The binder covers a helical surface on an antibiotic biosynthesis monooxygenase from Desulfobacteraceae, where acidic and basic side chains mix with serines, alanines, an isoleucine and a tryptophan. All structures and binding effects described here come from computational prediction, not laboratory measurement.

Target sequence: MKISAVTVRVKKTFVNDFIEASKIHQADTVKEEGNLRFDFLQSLDDPTLFLFYEAYKSQADIEIHRKADSYRSWREAVDPWMSVPRVGVGYRAVAPDEGESFGYP

Starting minibinder, 94 residues: SERRRARELEYRIEQIIRMVKSKATLAVLYGLLKRLEKRFRGELRRLVRALIRIVEGGFAILAAIEDEAEARRAIEAYVRERAERVLEELRRLM

Predicted structure:
């Protein structure tokens, strides 16, 4: 299982655009066979700061995700709105334990 | 297969009807539809092209209406009505 937190910072004038575009991306991503979780979050303190909390069954499933039409179309639309390159950090599940209970109910 | 692609297109049209409301959503769906156009053939490609023209109509509305709330309502109504017709046509082919 592959878990990551991806931080995105967007230019102030594109915050609402980013939200709307990324809701489409989130809806598509959670339908992927290899996806276990894809939460799209906005900071309470800084409205330009977002987090994608992601989990995949395997590294291969992440590669499938990155080649998907949905992902590529999303990147083309949102990349100009990012104020800095996005940052991804990997995590190991400590609790809950990995498996079916880690994904959506 | 052609049946899998038809179900993929059905999902996409339903998503357009539910979610297209603004420049951002038009842009994402436009890029998606252009990619489907390259992969699909025959009747499915024709329907994808019809959806592309609908999204292009949405961009024209955006260009014509300066008030964001008004533009949003107009785009939503325009796209929903026309995308629903394409969905009906797709379902008749399935």
């Amino acid at each position: 299982m592959k878990i990551s937190a991806v931080t995105v910072r967007v230019k102030k004038t594109f915050v609402n655009d980013f939200i709307e575009a990324s809701k489409i991306h989130q809806a598509d991503t959670v339908k992927e066979e290899g996806n276990l979780r894809f939460d799209f979050l906005q900071s309470l303190d800084d409205p330009t700061l977002f987090l994608f909390y992601e989990a995949y069954k395997s590294q291969a499933d992440i590669e499938i995700h990155r080649k998907a039409d949905s992902y590529r179309s999303w990147r083309e639309a949102v990349d100009p709105w990012m104020s800095v390159p996005r940052v991804g950090v990997g995590y190991r599940a400590v609790a809950p334990d990995e498996g079916e209970s880690f994904g959506y109910p | 297969s052609e049946r899998r692609r038809a179900r993929e297109l059905e999902y996409r049209i339903e998503q357009i009807i539910r979610m297209v409301k603004s420049k951002a959503t038009l842009a994402v769906l436009y890029g998606l539809l252009k990619r489907l156009e390259k992969r699909f053939r025959g009747e499915l490609r024709r329907l994808v092209r019809a959806l592309i023209r609908i999204v292009e109509g949405g961009f024209a509305i955006l260009a014509a209406i300066e008030d964001e709330a008004e533009a949003r309502r107009a785009i939503e109504a325009y796209v929903r009505e026309r995308a629903e017709r394409v969905l009906e046509e797709l379902r008749r082919l399935m």

Each mutant changes binder residues and is compared with the parent, the best design so far. Its mutations carry forward only if it becomes the new parent.

Q: Is Tyr11→His/Leu32→Ala a favourable change for binding the target?

A: No, it is predicted to be very unfavourable. In the parent, Tyr11 on helix 1 hydrogen-bonds to target Asp28 and rests against target Lys31, while Leu32 on helix 2 covers target Asp69, Ser70 and Ser73. The mutant cannot be placed reliably, perhaps because the smaller side chains leave gaps.

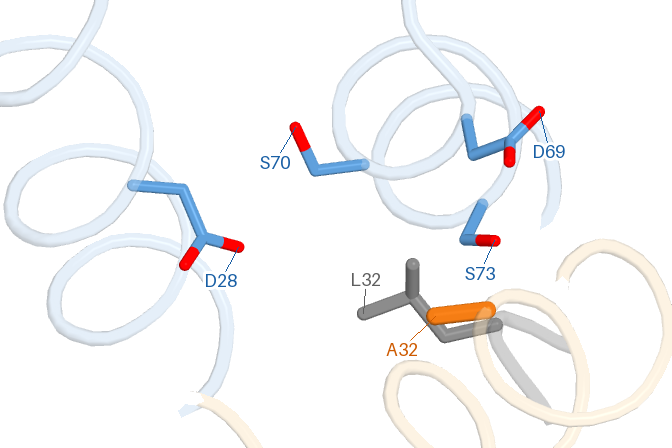
Leu32→Ala is shown with the old side chain gray, the new one orange, and target Asp28, Asp69, Ser70 and Ser73 blue. Dashes in these pictures mark polar contacts in a single prediction; a bond that most other predictions lack is treated as absent in the text.

Q: Would Tyr11→Phe/Ala27→Ser likely compromise the binder's hold?

A: Yes, the predicted hold weakens. Phe11 lacks the hydroxyl, loses the hydrogen bond to target Asp28 and only grazes target Lys31. That probably matters more than Ser27, on helix 2, giving up a faint contact with target Ser73.

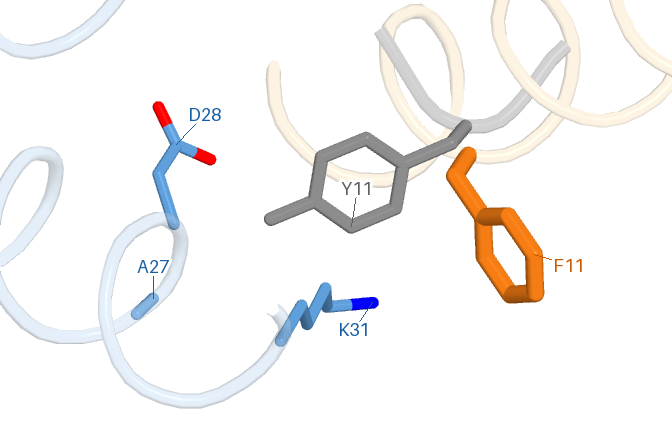
Tyr11→Phe is shown with target Ala27, Asp28 and Lys31.

Q: Is binding preserved, improved or reduced following Arg5→Glu/Leu32→Glu?

A: Predicted binding is greatly reduced, and no dependable complex emerges. Binder Arg5, on helix 1, has no lasting target contact, so suspicion falls on Glu32, which would put a negative charge beside target Asp69.

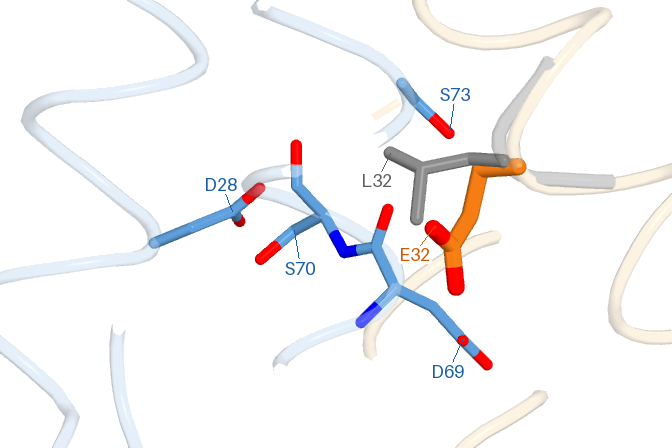
Leu32→Glu is shown with target Asp69, Ser70 and Ser73.

Q: With Arg12→Lys/Ala24→Val, would the binder hold on more firmly?

A: No, much less firmly in the prediction, which leaves its placement uncertain. The parent's Arg12, on helix 1, forms a salt bridge with target Asp28, and its Ala24, on helix 2, nestles against target Asp17 and Trp81. Lysine keeps the charge, so crowding by the branched valine is a plausible cause.

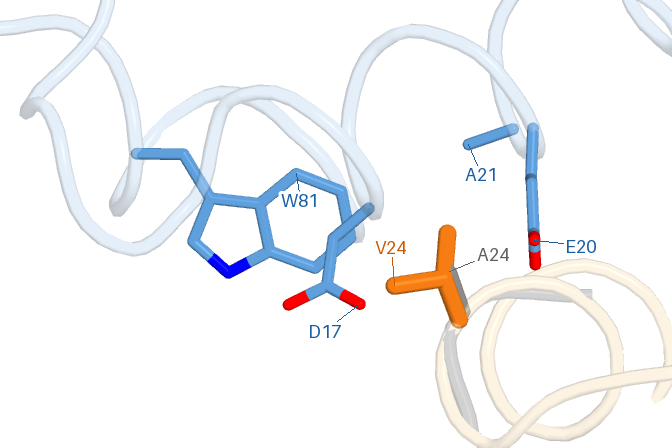
Ala24→Val, overlaid on the parent's pose, is shown with target Asp17, Ala21 and Trp81.

Q: Does the Arg12→Tyr/Arg72→Asn mutant gain or lose affinity?

A: It loses predicted affinity. Salt bridges disappear between binder Arg12 and target Asp28, and between binder Arg72, on helix 4, and target Glu20. Binder Val28 and Leu32 also lose contacts, and new packing of binder Tyr11 against target Asp28 apparently cannot compensate.

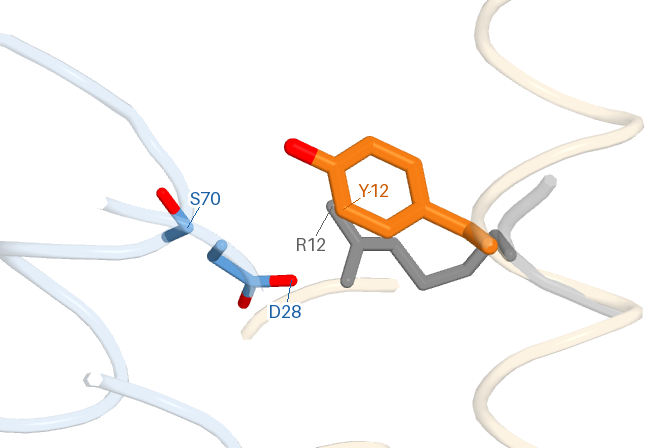
Arg12→Tyr is shown with target Asp28 and Ser70.

Q: Does Leu32→Met/Lys34→Leu represent an improvement in binding?

A: No, a predicted regression. Met32 keeps the backbone hydrogen bond with target Ser73 and still meets target Ser70, but its packing against target Asp69 and Ser73 goes. Binder position 34, on helix 2, stays off the target, suggesting that flexible methionine fits less well than leucine.

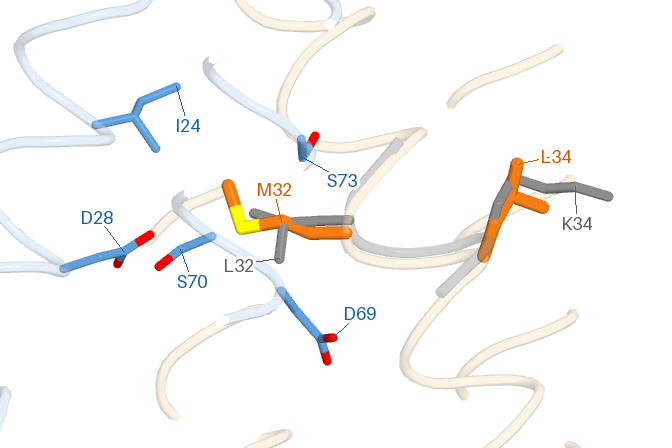
Leu32→Met/Lys34→Leu is shown with target Asp69, Ser70 and Ser73.

Q: Is Ala24→Val/Leu32→Asn favourable for binding?

A: No, the computed effect is strongly unfavourable. Val24 adds contact with target Ala21, and Asn32 and binder Arg35 hydrogen-bond to target Ser73. However, the leucine's packing vanishes and binder Thr25 leaves target Glu20. New polar bonds seem a poor exchange for a close nonpolar fit.

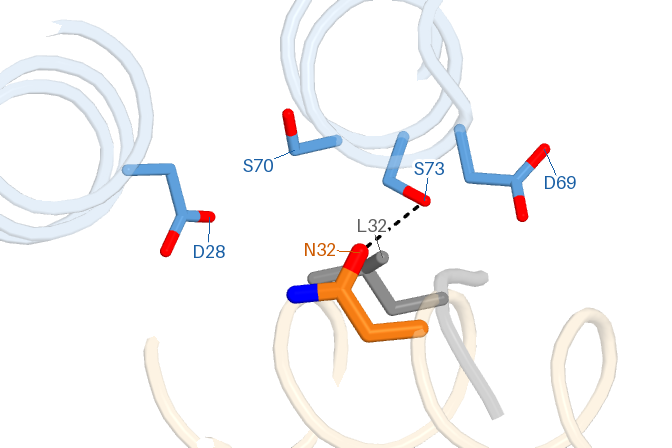
Leu32→Asn is shown with target Asp69, Ser70 and Ser73.

Q: Would Leu29→Phe/Gly31→Tyr likely compromise the hold?

A: Unlikely; the hold is predicted to tighten, and this mutant becomes the parent. On helix 2, Phe29 lies against target Ile24 as leucine does. Where Gly31 only brushes target Ser73, Tyr31 spreads across target Ser73, Glu76 and Ala77. The added coverage probably outweighs contacts lost by binder Met19, Thr25 and Val28, though neither mutation is tested alone.

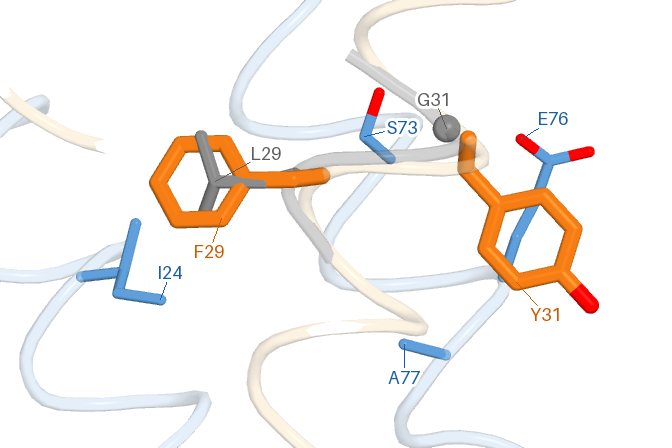
Leu29→Phe/Gly31→Tyr is shown with target Ile24, Ser73, Glu76 and Ala77.

Q: Is binding preserved, improved or reduced following Arg12→Asn/Phe29→Tyr?

A: Predicted binding is improved, making this the new parent. Tyr29 stays against target Ile24, while binder Met19 and Thr25 regain contact with target Lys23 and Glu20, respectively. Yet target Asp28 loses both its salt bridge to binder Arg12 and its hydrogen bond to binder Gln15, so the contacts only partly explain the gain.

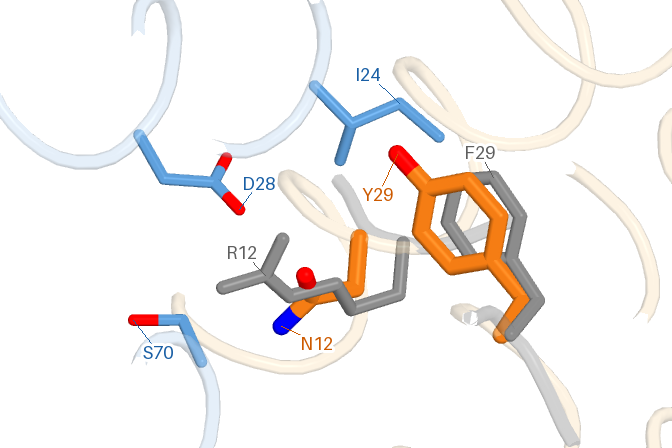
Arg12→Asn/Phe29→Tyr is shown with target Ile24, Asp28 and Ser70.

Q: Would Ala24→Gly/Leu32→Met give the binder a firmer grip?

A: No, the modelled grip is far looser. Met32 keeps this parent's contacts with target Asp69 and Ser73, but Gly24 scarcely reaches target Asp17 and Trp81. Removing alanine's methyl group may leave a gap and destabilize the helix, although methionine may share the blame.

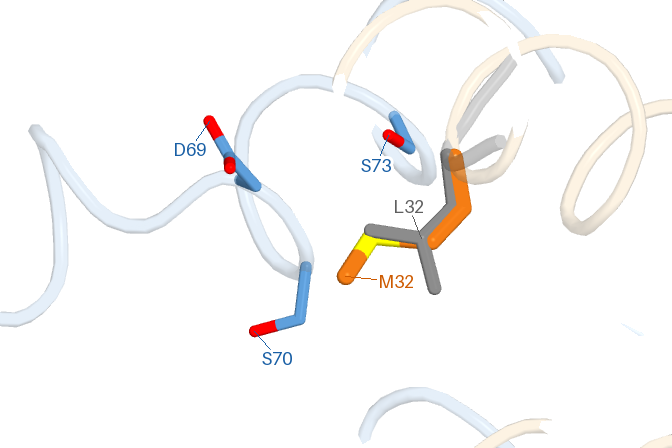
Leu32→Met is shown with target Asp69, Ser70 and Ser73.

Q: Does the Arg35→Asn/Arg39→Asn mutant gain or lose affinity?

A: It loses a great deal of predicted affinity. On binder helix 2, Arg35 forms a salt bridge with target Glu76, and Arg39 with target Asp69. Short, neutral asparagines make neither, and binder Leu32 loses its backbone hydrogen bond with target Ser73. This acidic patch appears to need long, positive partners.

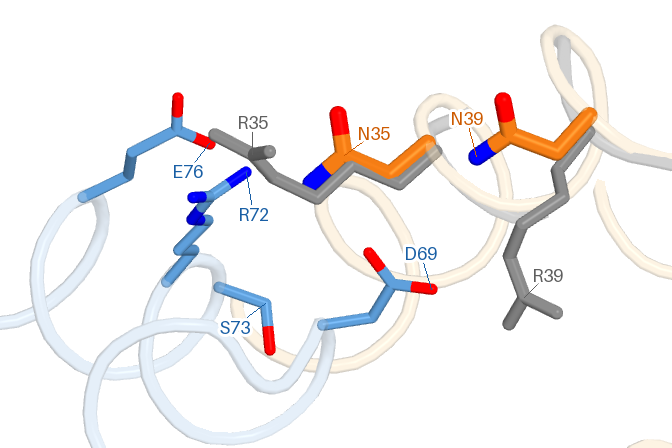
Arg35→Asn/Arg39→Asn is shown with target Asp69, Arg72 and Glu76.

Q: Is Val28→Ile/Leu32→Asn an improvement in binding?

A: No, it is a large predicted regression, with no trustworthy bound arrangement. The parent's Val28 fits against target Ala21 and Ile24, where isoleucine might be too large. Asn32 also features in an earlier poor mutant, so losing the leucine is at least as plausible a cause.

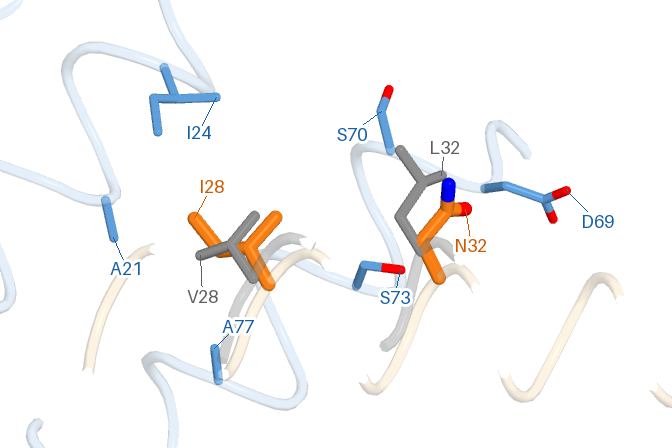
Val28→Ile/Leu32→Asn is shown with target Ala21, Ile24, Asp69 and Ser73.

Q: Is Lys23→Tyr/Ala27→Thr a favourable change for binding?

A: Yes, it is predicted to be favourable, and the mutant becomes the parent. Neither original helix 2 residue engages the target consistently. Now Thr27 sits against target Ala77, and Tyr23 lightly touches target Asp17 and Trp81. Together they probably widen the contact surface.

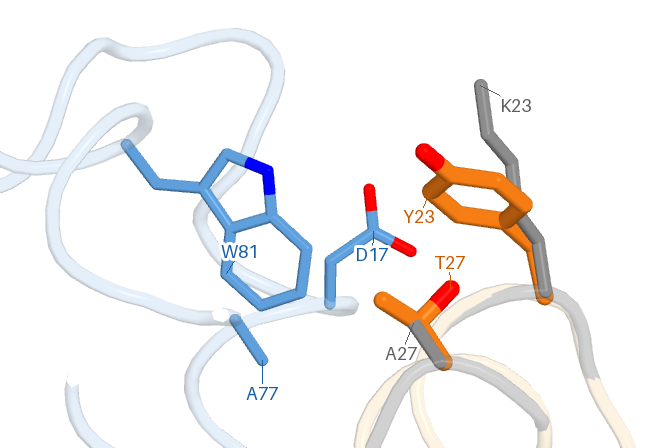
Lys23→Tyr/Ala27→Thr is shown with target Asp17, Ala77 and Trp81.

Q: Would Tyr29→Ile/Tyr31→Lys likely compromise the hold?

A: Yes, severely, according to the prediction. Ile29 still meets target Ile24, and Lys31 still spans target Ser73, Glu76 and Ala77, but binder Val28 comes away from target Ile24. So small a change in contacts hardly explains the drop; broad aromatic rings may simply fill these spaces better.

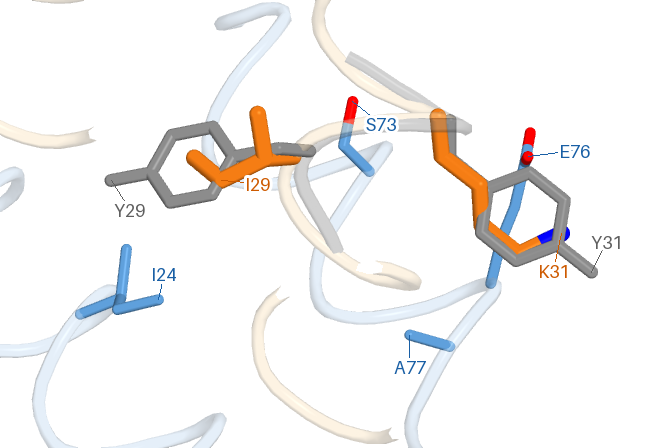
Tyr29→Ile/Tyr31→Lys is shown with target Ile24, Ser73, Glu76 and Ala77.

Q: Is binding preserved, improved or reduced following Ala24→His/Thr25→Met?

A: Computed binding is sharply reduced, and the binder's position becomes uncertain. The parent's Ala24 lies close against target Asp17 and Trp81, and its Thr25 against target Glu20 and Ile24. Bulkier side chains here probably hold the helices apart.

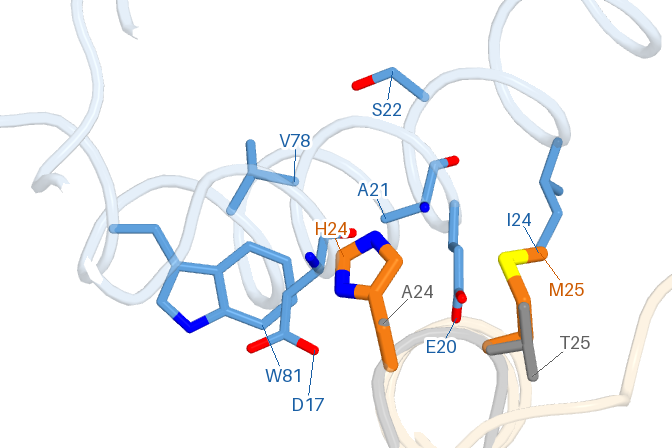
Ala24→His/Thr25→Met, overlaid on the parent's pose, is shown with target Asp17, Glu20, Ile24 and Trp81.

Q: With Arg35→Glu/Leu36→Met, would the binder hold on more firmly?

A: No, it is expected to hold far less firmly. Glu35 gives up the salt bridge to target Glu76 and brings negative charge near target Asp69, while binder Met19 and Thr25 lose contacts. Met36, like the leucine, only skims target Asp69, so the charge reversal is the likelier cause.

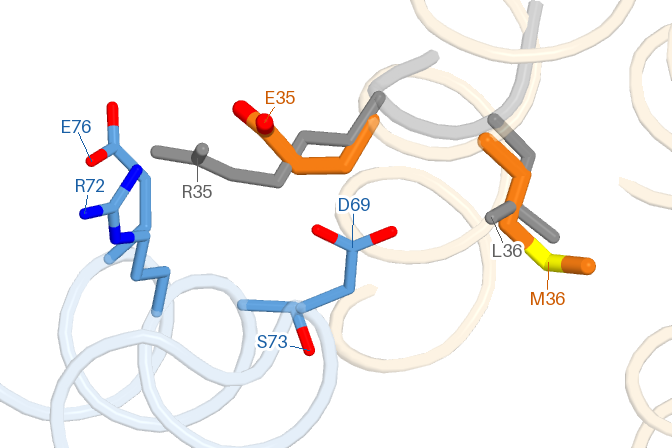
Arg35→Glu/Leu36→Met is shown with target Asp69, Arg72 and Glu76.

Q: Does the Glu8→Tyr/Lys21→Tyr mutant gain or lose affinity?

A: Neither; predicted affinity is about unchanged, and the parent stays. Tyr8, on helix 1, removes a negative charge near target Asp69 but makes little contact. Tyr21, in a binder loop, settles against target Glu20, which lysine only grazes. The contacts do not explain why these seemingly helpful changes bring no gain.

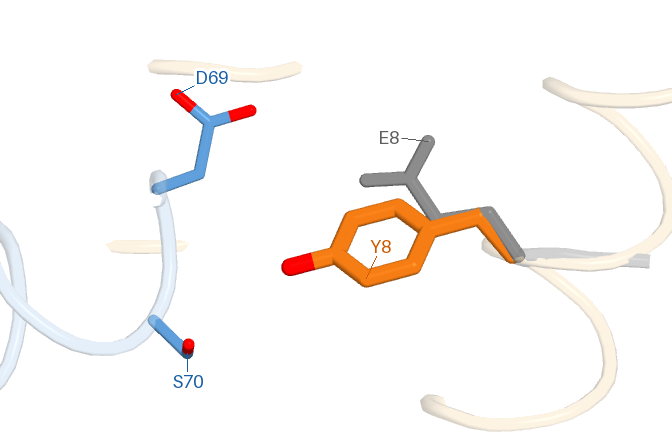
Glu8→Tyr is shown with target Asp69 and Ser70.

The best design overall carries Arg12→Asn/Lys23→Tyr/Ala27→Thr/Leu29→Tyr/Gly31→Tyr. It is predicted to bind far better than the starting design, with a confidently modelled interface.

Final sequence: SERRRARELEYNIEQIIRMVKSYATLTVYYYLLKRLEKRFRGELRRLVRALIRIVEGGFAILAAIEDEAEARRAIEAYVRERAERVLEELRRLM

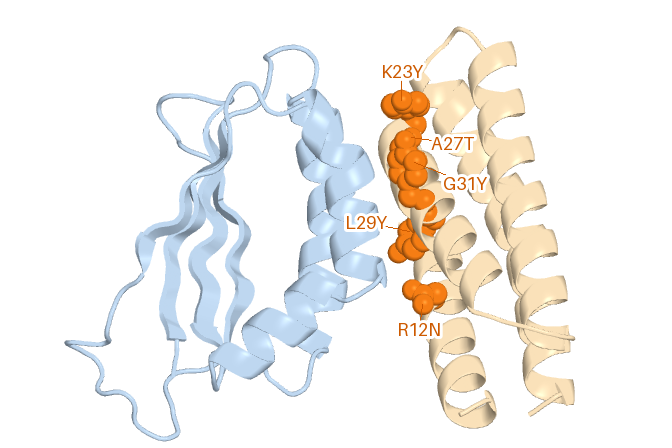
The final complex is shown with the target pale blue, the binder pale orange and the side chains that differ from the start as orange spheres.

The predictions favour a binder whose helix 2 carries most of the interface. They prefer compact side chains where the fit is close: Ala24 against target Asp17 and Trp81, Thr25 and Val28 around target Ile24, and Thr27 against target Ala77. Aromatic rings suit binder position 29, beside target Ile24, and binder position 31, across target Ser73, Glu76 and Ala77. Further along, they favour leucine at binder position 32, then Arg35 and Arg39 opposite target Glu76 and Asp69. Polar support comes from binder Tyr11 at target Asp28 and from binder Ser22 and Arg72 at target Glu20, whereas the salt bridge from binder Arg12 is dispensable.

Because the mutations come in pairs, each preference is an inference. With that caution, the predictions argue against enlarging or removing the binder's Ala24 side chain, replacing its Leu32, stripping the hydroxyl from its Tyr11, giving up its rings at 29 and 31, or leaving the target's acidic patch facing short neutral or negative side chains in place of the arginines.